A nanobody on a sugar transporter subunit: reading the interface one design at a time

Our target today is the glucose transporter subunit IIABC of the PTS system, from an unclassified Lactobacillus; the sequence we use may be just one domain of it. PTS transporters bring sugars into bacteria and phosphorylate them on the way in.

Target sequence: MFGLKKKNKLVRLGAIATGQLMPITAVADQVFSQKMMGDGFAITPSTGQIVAPAAGEIKTIAATKHAIMMTTATGLELMLHLGLDTVELNGAPFTIQVNVGDQVKLGTPLVTMDLAAIQAAGKATTVMTVVTNMDQVTNLTTANNQAITAGEVAVEATLA

The binder is a nanobody of 124 residues, and we begin here.

Starting binder sequence: QVQLQESGGGLVQTGGSLRLSCKASGRTSGISFRAWSRQAPGKQREFVASINWRRGSKYYSGSVKGRFTVSRDNAKETVYLQMNDLKPEDSAVYYCAAIFMSFDGQGSGNAVYWGRGTQVTVSS

Predicted structure:
Amino acid sequence: MFGLKKKNKLVRLGAIATGQLMPITAVADQVFSQKMMGDGFAITPSTGQIVAPAAGEIKTIAATKHAIMMTTATGLELMLHLGLDTVELNGAPFTIQVNVGDQVKLGTPLVTMDLAAIQAAGKATTVMTVVTNMDQVTNLTTANNQAITAGEVAVEATLA
Amino acid sequence: QVQLQESGGGLVQTGGSLRLSCKASGRTSGISFRAWSRQAPGKQREFVASINWRRGSKYYSGSVKGRFTVSRDNAKETVYLQMNDLKPEDSAVYYCAAIFMSFDGQGSGNAVYWGRGTQVTVSS
Repeated sequence: MFGLKKKNKLVRLGAIATGQLMPITAVADQVFSQKMMGDGFAITPSTGQIVAPAAGEIKTIAATKHAIMMTTATGLELMLHLGLDTVELNGAPFTIQVNVGDQVKLGTPLVTMDLAAIQAAGKATTVMTVVTNMDQVTNLTTANNQAITAGEVAVEATLA
Repeated sequence: QVQLQESGGGLVQTGGSLRLSCKASGRTSGISFRAWSRQAPGKQREFVASINWRRGSKYYSGSVKGRFTVSRDNAKETVYLQMNDLKPEDSAVYYCAAIFMSFDGQGSGNAVYWGRGTQVTVSS
């Protein structure tokens, strides 16, 4: 029974932070909430440790440290976006824990966010996980509003 | 900065087809995604389709998947929306968008530029 599952693989994406999980449509920024760059999910974090949502490779880290691109071992391209409008903080609240090219696993530490500093600057701390190559996905489950711990399964993707 | 010009809208019968075009001009380097959204009277603007400008990957709302096709001509800075099997509920003003991801430290986290829109009316 080898061939039945090879082309419609289920892939799990984990929460990148501990906090309150929500659907991407609830994000207070139209580019995310209208899925203009892809579908995904979001978390209002209760702590500042950001972790990898899946096994894969770190591809890009923004110069301002507010966003990371990675490719999962299963071929999904993910954007991890840390806060809303946090590019304006020029990297100050972020401490990067990985390098471009690093291989990571679900739960590998990536970035520490200083939540208090972001809030003091008047910025939302919402973190987004966006699949930017949705043509590789036939279905992505919608995240429910709930408490979640970093590394717990947030959504499942069915690969095309 | 970036100027977006939609064209190709009009009146069409149910079951018909239209092709929308959107040419970008001005400061177009660094566009990450091009997208189509639409707004019917009394409704919020809703996502229709997007294309990753560099990689070509495409994404569709469930309501248009299988009927609409987004495509690109990078040399002409033009994104297209081929709309087939049109239904009255597809009637809306269609807007194109250009999206810059904020990986280079330029300004706000996301920059979105919208066109002025083109009307599509699907008659019964």

Residues are numbered straight along each chain, not by an antibody scheme. Nothing here has been measured at the bench: the structures are computed, and each effect is called from how a structure prediction model scores the interface.

So how does the starting design sit? In the model, much of the contact is greasy. From the binder's CDR3, I99 and M101 lie against target methionines M36 and M37, F103 fills a patch lined by A62, A67, M69 and M79, and V112 touches V31. Framework residues F47 and W114 also cover M36. CDR1 gives F33, against M37 and T132. CDR2 is more polar: the S50 side chain hydrogen-bonds to the backbone of M36, R55 pairs its charge with E77, and Y59 rests on K35, G38 and M134. Each design below edits the running best, and its edits are kept only if it becomes the new running best.

The first design carries two edits, A35K in CDR1 and Y59K in CDR2, written A35->K and Y59->K. For this variant, we'd expect binding to be much weaker than the running best's. A35 had only a slight contact with M36, while Y59 had a broad one. The model settles on no reliable pose for the new lysines. One likely problem is that K59 gives up an aromatic ring and brings positive charge near the target's own K35. The start remains the running best.

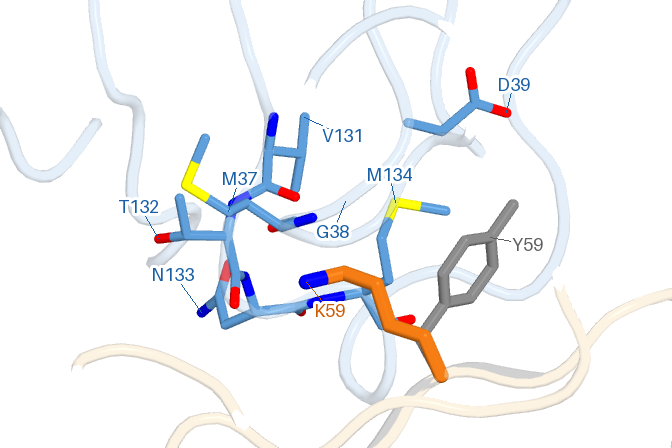
Close-up of Y59->K laid onto the earlier design's pose, near target residues G38, T132 and M134, with the old side chain gray, the new one orange and the target blue. These views use one predicted model apiece and draw its polar contacts as dashes; only those that persist from model to model count as bonds in the text.

Next come F33->W in CDR1 and S50->M in CDR2. From what the model says, this pair likely diminishes binding, and by a lot. F33 was sitting on M37 and T132, and S50 was bonded to the M36 backbone. The new pose can't be trusted, so we have no replacement contacts to read. Methionine can't stand in for serine's hydroxyl, which may be part of the trouble. Neither edit is kept.

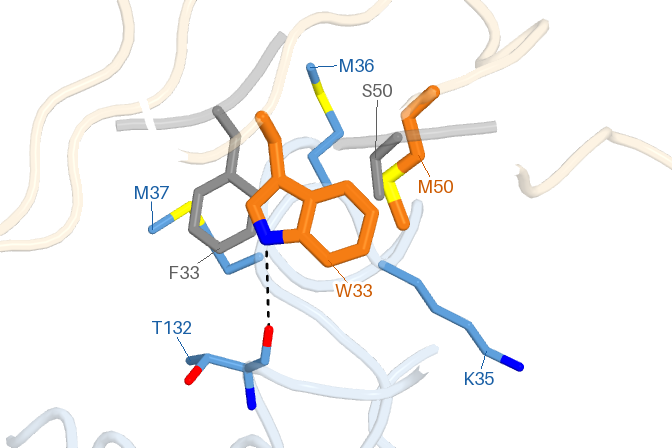
Close-up of S50->M and F33->W, with target residues K35, M36, M37 and T132.

The next design has three edits: N52->L in CDR2, with F103->V and G109->N in CDR3. For this variant, predicted affinity for the target relative to the running best rises clearly. V103 is smaller than the phenylalanine and keeps only A67 and M69. L52 still makes marginal contact, now with E77 as well as T132. The larger change is at 109, where glycine just grazed V87 and asparagine hydrogen-bonds to D85 and E88. S57 also gains a hydrogen bond to D135. The new polar contacts may explain the rise, but the three edits aren't separated. All three carry forward.

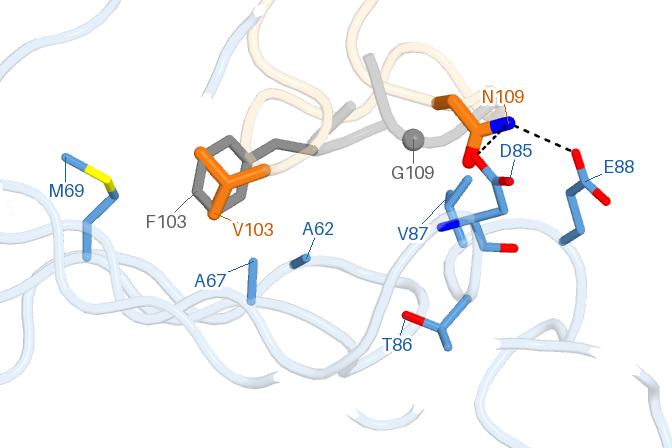
Close-up of F103->V and G109->N, with target residues A67, M69, D85, V87 and E88.

On that background we try F33->N in CDR1 and S57->R in CDR2. For this variant, we'd expect binding to be much weaker than the running best's. F33 had its ring on M37 and T132; S57 touched N133 and bonded to D135. The model no longer places the interface with confidence. An arginine near D135 sounds attractive on charge, but asparagine is a small, polar substitute for a ring against M37, and that may cost more. The running best stands.

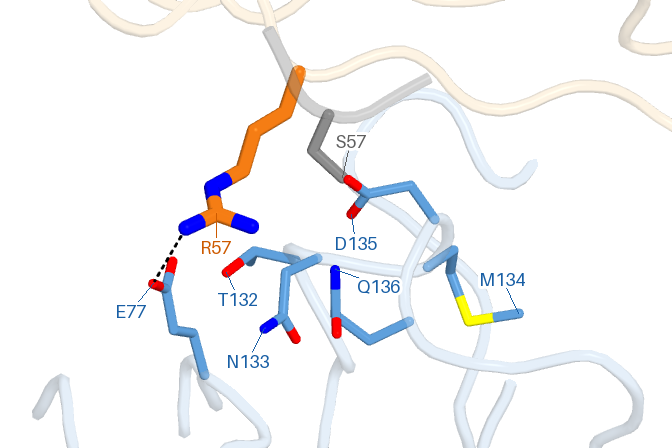
Close-up of S57->R, with target residues N133, M134 and D135 among those drawn.

Now three CDR3 edits together: I99->V, G107->A and V112->L. From what the model says, the set likely diminishes binding, again by a lot. I99 covered M36 and M37, V112 touched V31, and G107 only brushed V87. No dependable pose comes back. Valine is smaller than isoleucine and might cover the methionines less well, but with three edits at once we can't assign blame. None is kept.

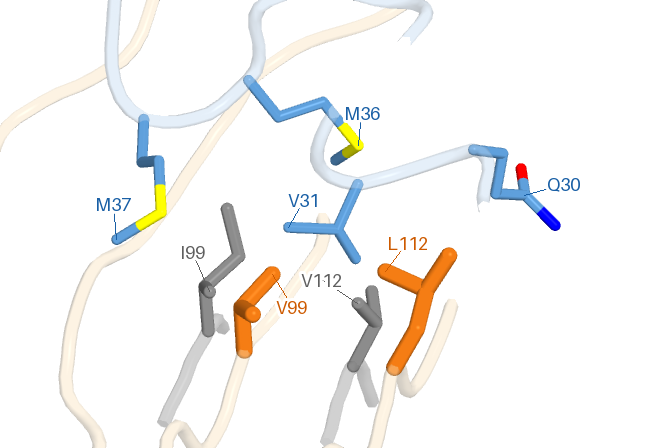
Close-up of I99->V and V112->L, with target residues Q30, V31, M36 and M37.

Two more in CDR3: V103->L and S108->L. For this variant, predicted affinity relative to the running best stays about level. L103 keeps M69, lets go of A67, and gains a backbone-to-backbone hydrogen bond with A63. Residue 108 has a glancing contact with V87 before and after. Meanwhile S57 loses its bond to D135 and S102 loses its bond to H66. Perhaps the greasy patch accepts either aliphatic side chain, with gains and losses balancing. The edits aren't carried forward.

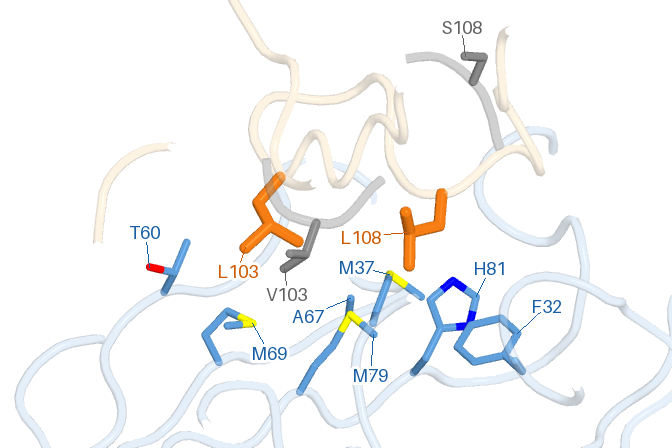
Close-up of V103->L and S108->L, with target residues M37, A67, M69 and M79 among those drawn.

Next, F33->Y in CDR1, G56->R in CDR2 and V103->T in CDR3. For this variant, we'd expect binding to be much weaker than the running best's. Y33 stays on M37 and its side chain bonds to that residue's backbone, but contact with T132 goes. R56, like G56, finds no lasting partner. T103 swaps A67 and M69 for A62, plus a backbone bond with A63. The S102 bond to H66 is lost too, though the previous design lost it without a predicted penalty. Threonine's added polarity may suit this greasy patch poorly. The running best is unchanged.

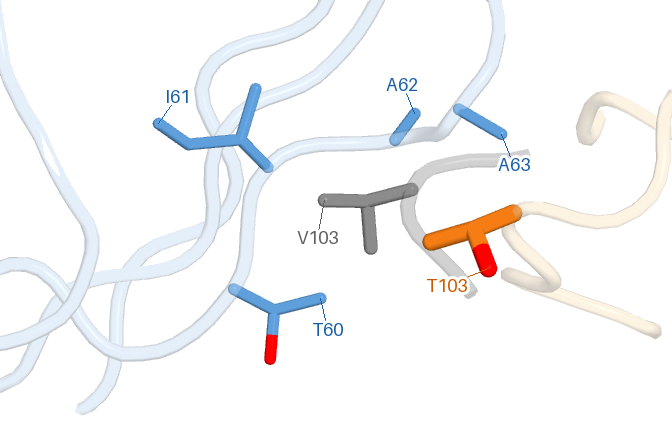
Close-up of V103->T with the old binder laid onto the new pose, near target residues T60, I61, A62 and A63.

A single edit now, Q106->G in CDR3. From what the model says, it likely has no real effect on binding. Neither the glutamine nor the glycine has a steady contact with the target, which fits a level result. It isn't carried forward.

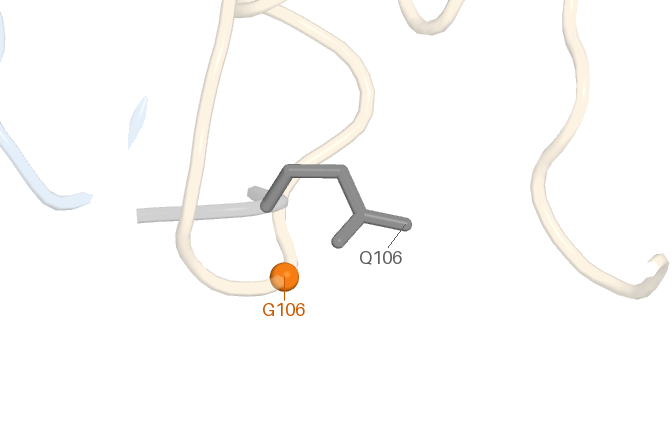
Close-up of Q106->G, where no target residue is close enough to be drawn.

Then R55->G in CDR2 with S108->L in CDR3. For this variant, predicted affinity relative to the running best falls clearly. R55 was in a salt bridge with E77, and glycine has no side chain to replace it. L108 loses the faint touch on V87, and S102 again loses H66. Since S108->L appeared earlier in a level design, the missing charge pair is the likelier cause, though this pair isn't split. R55 and S108 stay.

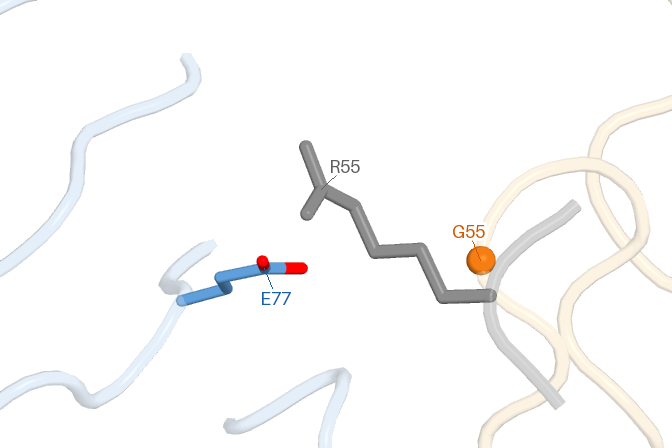
Close-up of R55->G, with target residue E77.

Three CDR3 edits follow: I99->R, V103->H and N110->V. For this variant, we'd expect binding to be much weaker than the running best's. I99 and V103 were covering greasy surface, M36 and M37 for one, A67 and M69 for the other, while N110 hydrogen-bonded to H81. The variant's pose is too uncertain to read. A charged arginine among methionines is a plausible culprit, but not an isolated one. Nothing is kept.

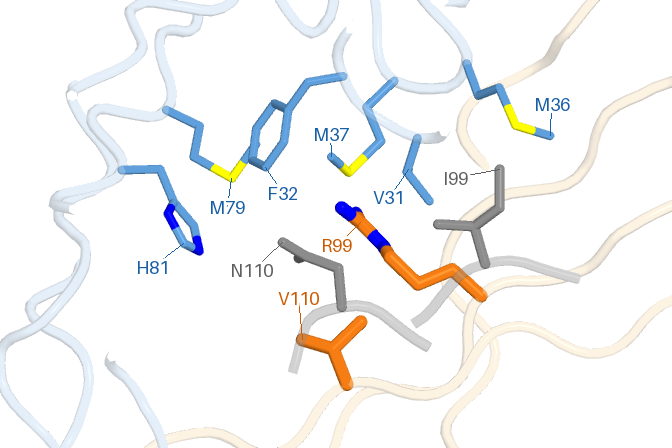
Close-up of I99->R and N110->V laid onto the earlier design's pose, near target residues V31, M36, M37 and H81.

A quiet-looking single edit in CDR2: L52->I. From what the model says, it likely diminishes binding, and strongly. Yet I52 makes firmer contact with T132 than L52 did, while losing its slight touch on E77. Farther away, N109 comes off V87. Leucine and isoleucine are equally greasy and differ only in shape, so these contacts don't really explain so large a drop. L52 stays.

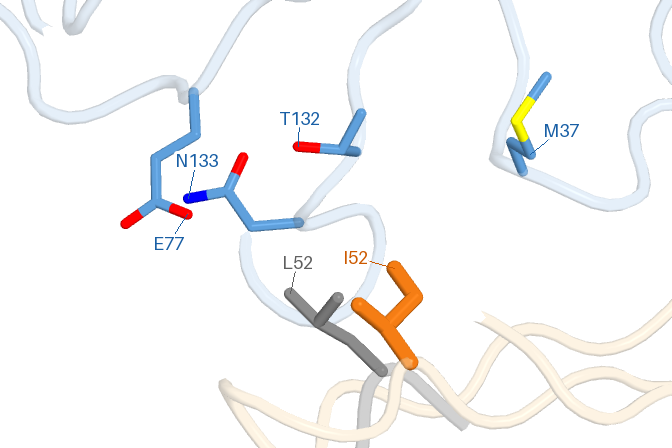
Close-up of L52->I, with target residues M37, E77, T132 and N133.

Back to CDR3, with N109->R and A111->S. For this variant, predicted affinity relative to the running best stays about level. N109 had hydrogen bonds to D85 and E88 and rested on V87; R109 makes salt bridges with the same two acids. Residue 111 has no steady contact either way. The acidic pair seems to accept either a polar or a positive partner. The edits are not carried forward.

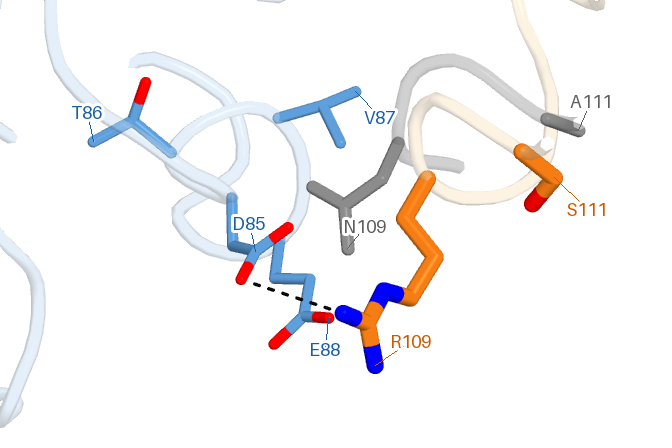
Close-up of N109->R and A111->S, with target residues D85, T86, V87 and E88.

Now G107->A on its own, in CDR3. For this variant, we'd expect binding to be clearly stronger than the running best's. The glycine just grazed V87, and the alanine has no steady contact at all, so the contacts don't explain the gain. We met this edit before in a failing trio; alone, it becomes part of the running best.

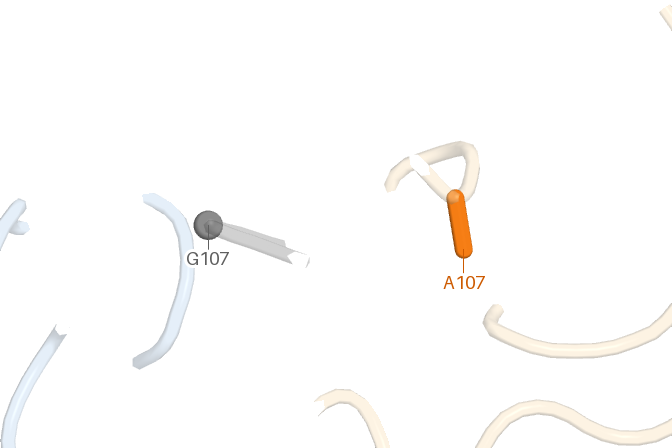
Close-up of G107->A with the old binder laid onto the new pose, where no target residue is close enough to be drawn.

Next, R55->S in CDR2 with I99->V and M101->L in CDR3. From what the model says, the trio likely diminishes binding, by a wide margin. R55 held E77, I99 covered V31, M36 and M37, and M101 sat on M37 and M79. No trustworthy pose replaces them. Serine can't pair charge with E77, which may contribute, but the edits aren't separated. All three are dropped.

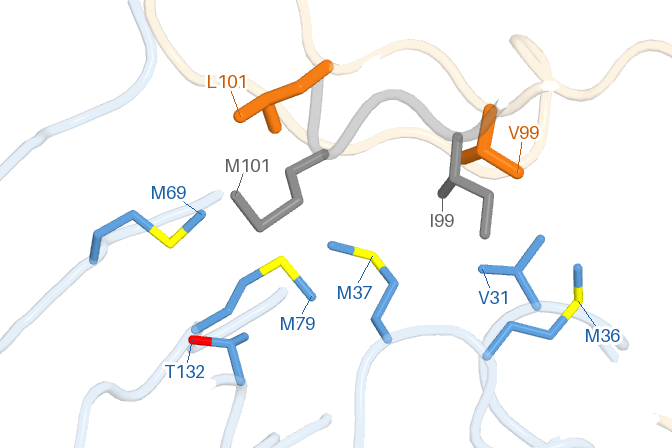
Close-up of M101->L and I99->V, with target residues V31, M36, M37 and M79 among those drawn.

Two CDR3 edits come next: Q106->G again, now with V112->L. For this variant, predicted affinity relative to the running best rises clearly. L112 keeps V31 and adds Q30. Elsewhere, K58 gains a backbone hydrogen bond to D135, and V103 reaches I68 and M79. Residue 106 still touches nothing, and its edit was level alone, so the longer leucine is the likelier source, though the pair isn't split here. Both edits carry forward.

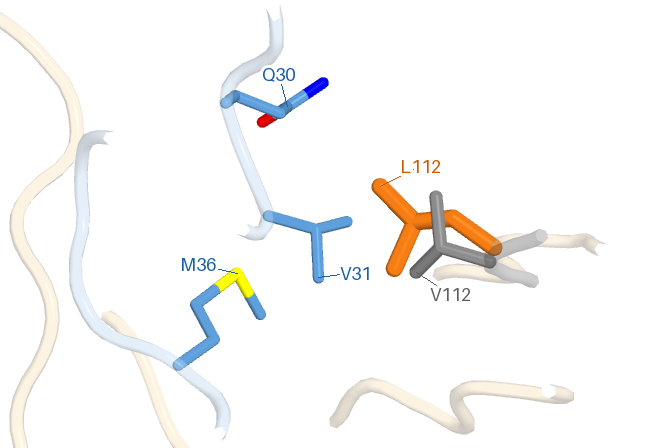
Close-up of V112->L, with target residues Q30, V31 and M36.

And M101->R, alone, in CDR3. For this variant, we'd expect binding to be much weaker than the running best's. R101 does find a salt bridge with D29 and touches V31 and M37, but it gives up M79. K58 loses its bond to D135, and V103 loses I68 and M79. The new charge pair apparently doesn't repay the greasy contact lost. M101 stays.

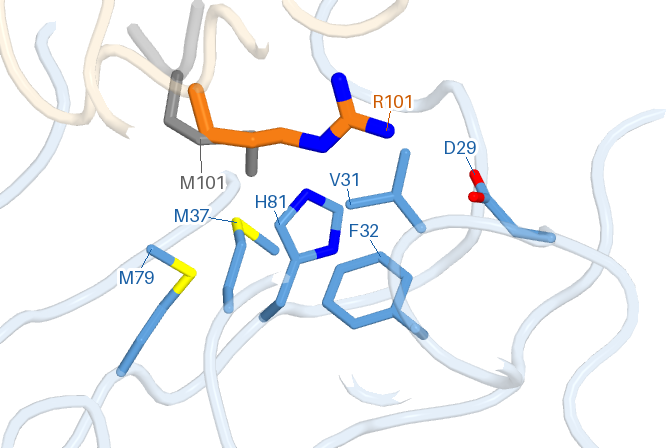
Close-up of M101->R, with target residues D29, V31, M37 and M79 among those drawn.

That leaves the design with L52, V103, G106, A107, N109 and L112 as the overall best, predicted to bind far more strongly than the start.

Final binder sequence: QVQLQESGGGLVQTGGSLRLSCKASGRTSGISFRAWSRQAPGKQREFVASILWRRGSKYYSGSVKGRFTVSRDNAKETVYLQMNDLKPEDSAVYYCAAIFMSVDGGASNNALYWGRGTQVTVSS

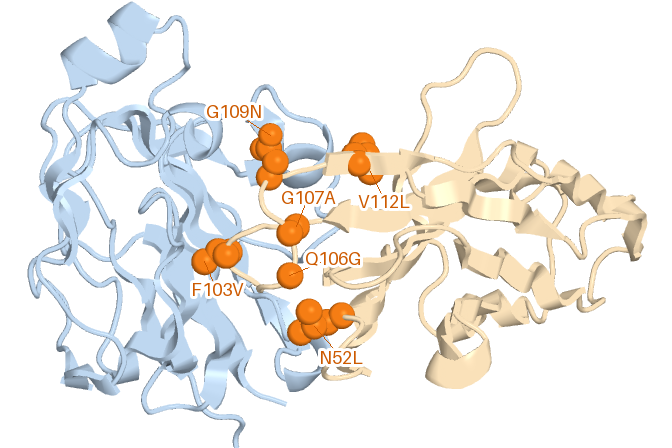
The whole final complex, with the target pale blue, the binder pale orange, and the side chains that differ from the start shown as orange spheres.

So what does this target want from a binder? The predictions favor a greasy CDR3 surface over V31, M36, M37 and the patch around M69 and M79. M101 is the firmest lesson, since arginine fails there alone. At 99, isoleucine is favored; valine and arginine appear only in failing designs, always in company. At 103, valine does well and leucine looks tolerable, while threonine and histidine are suspect. At 112, leucine looks useful, probably for its reach. F33 and Y59 seem best left as aromatic residues, though their replacements were never tested alone. R55 is worth keeping opposite E77, and S50 for its bond to the M36 backbone, with the same caution. At 109, asparagine or arginine can answer D85 and E88. Two single edits ask for humility: leucine beats isoleucine at 52, and alanine beats glycine at 107, for reasons the contacts don't show. What to avoid, on these predictions, is charge placed among the methionines, and the assumption that a new salt bridge will pay for lost greasy contact.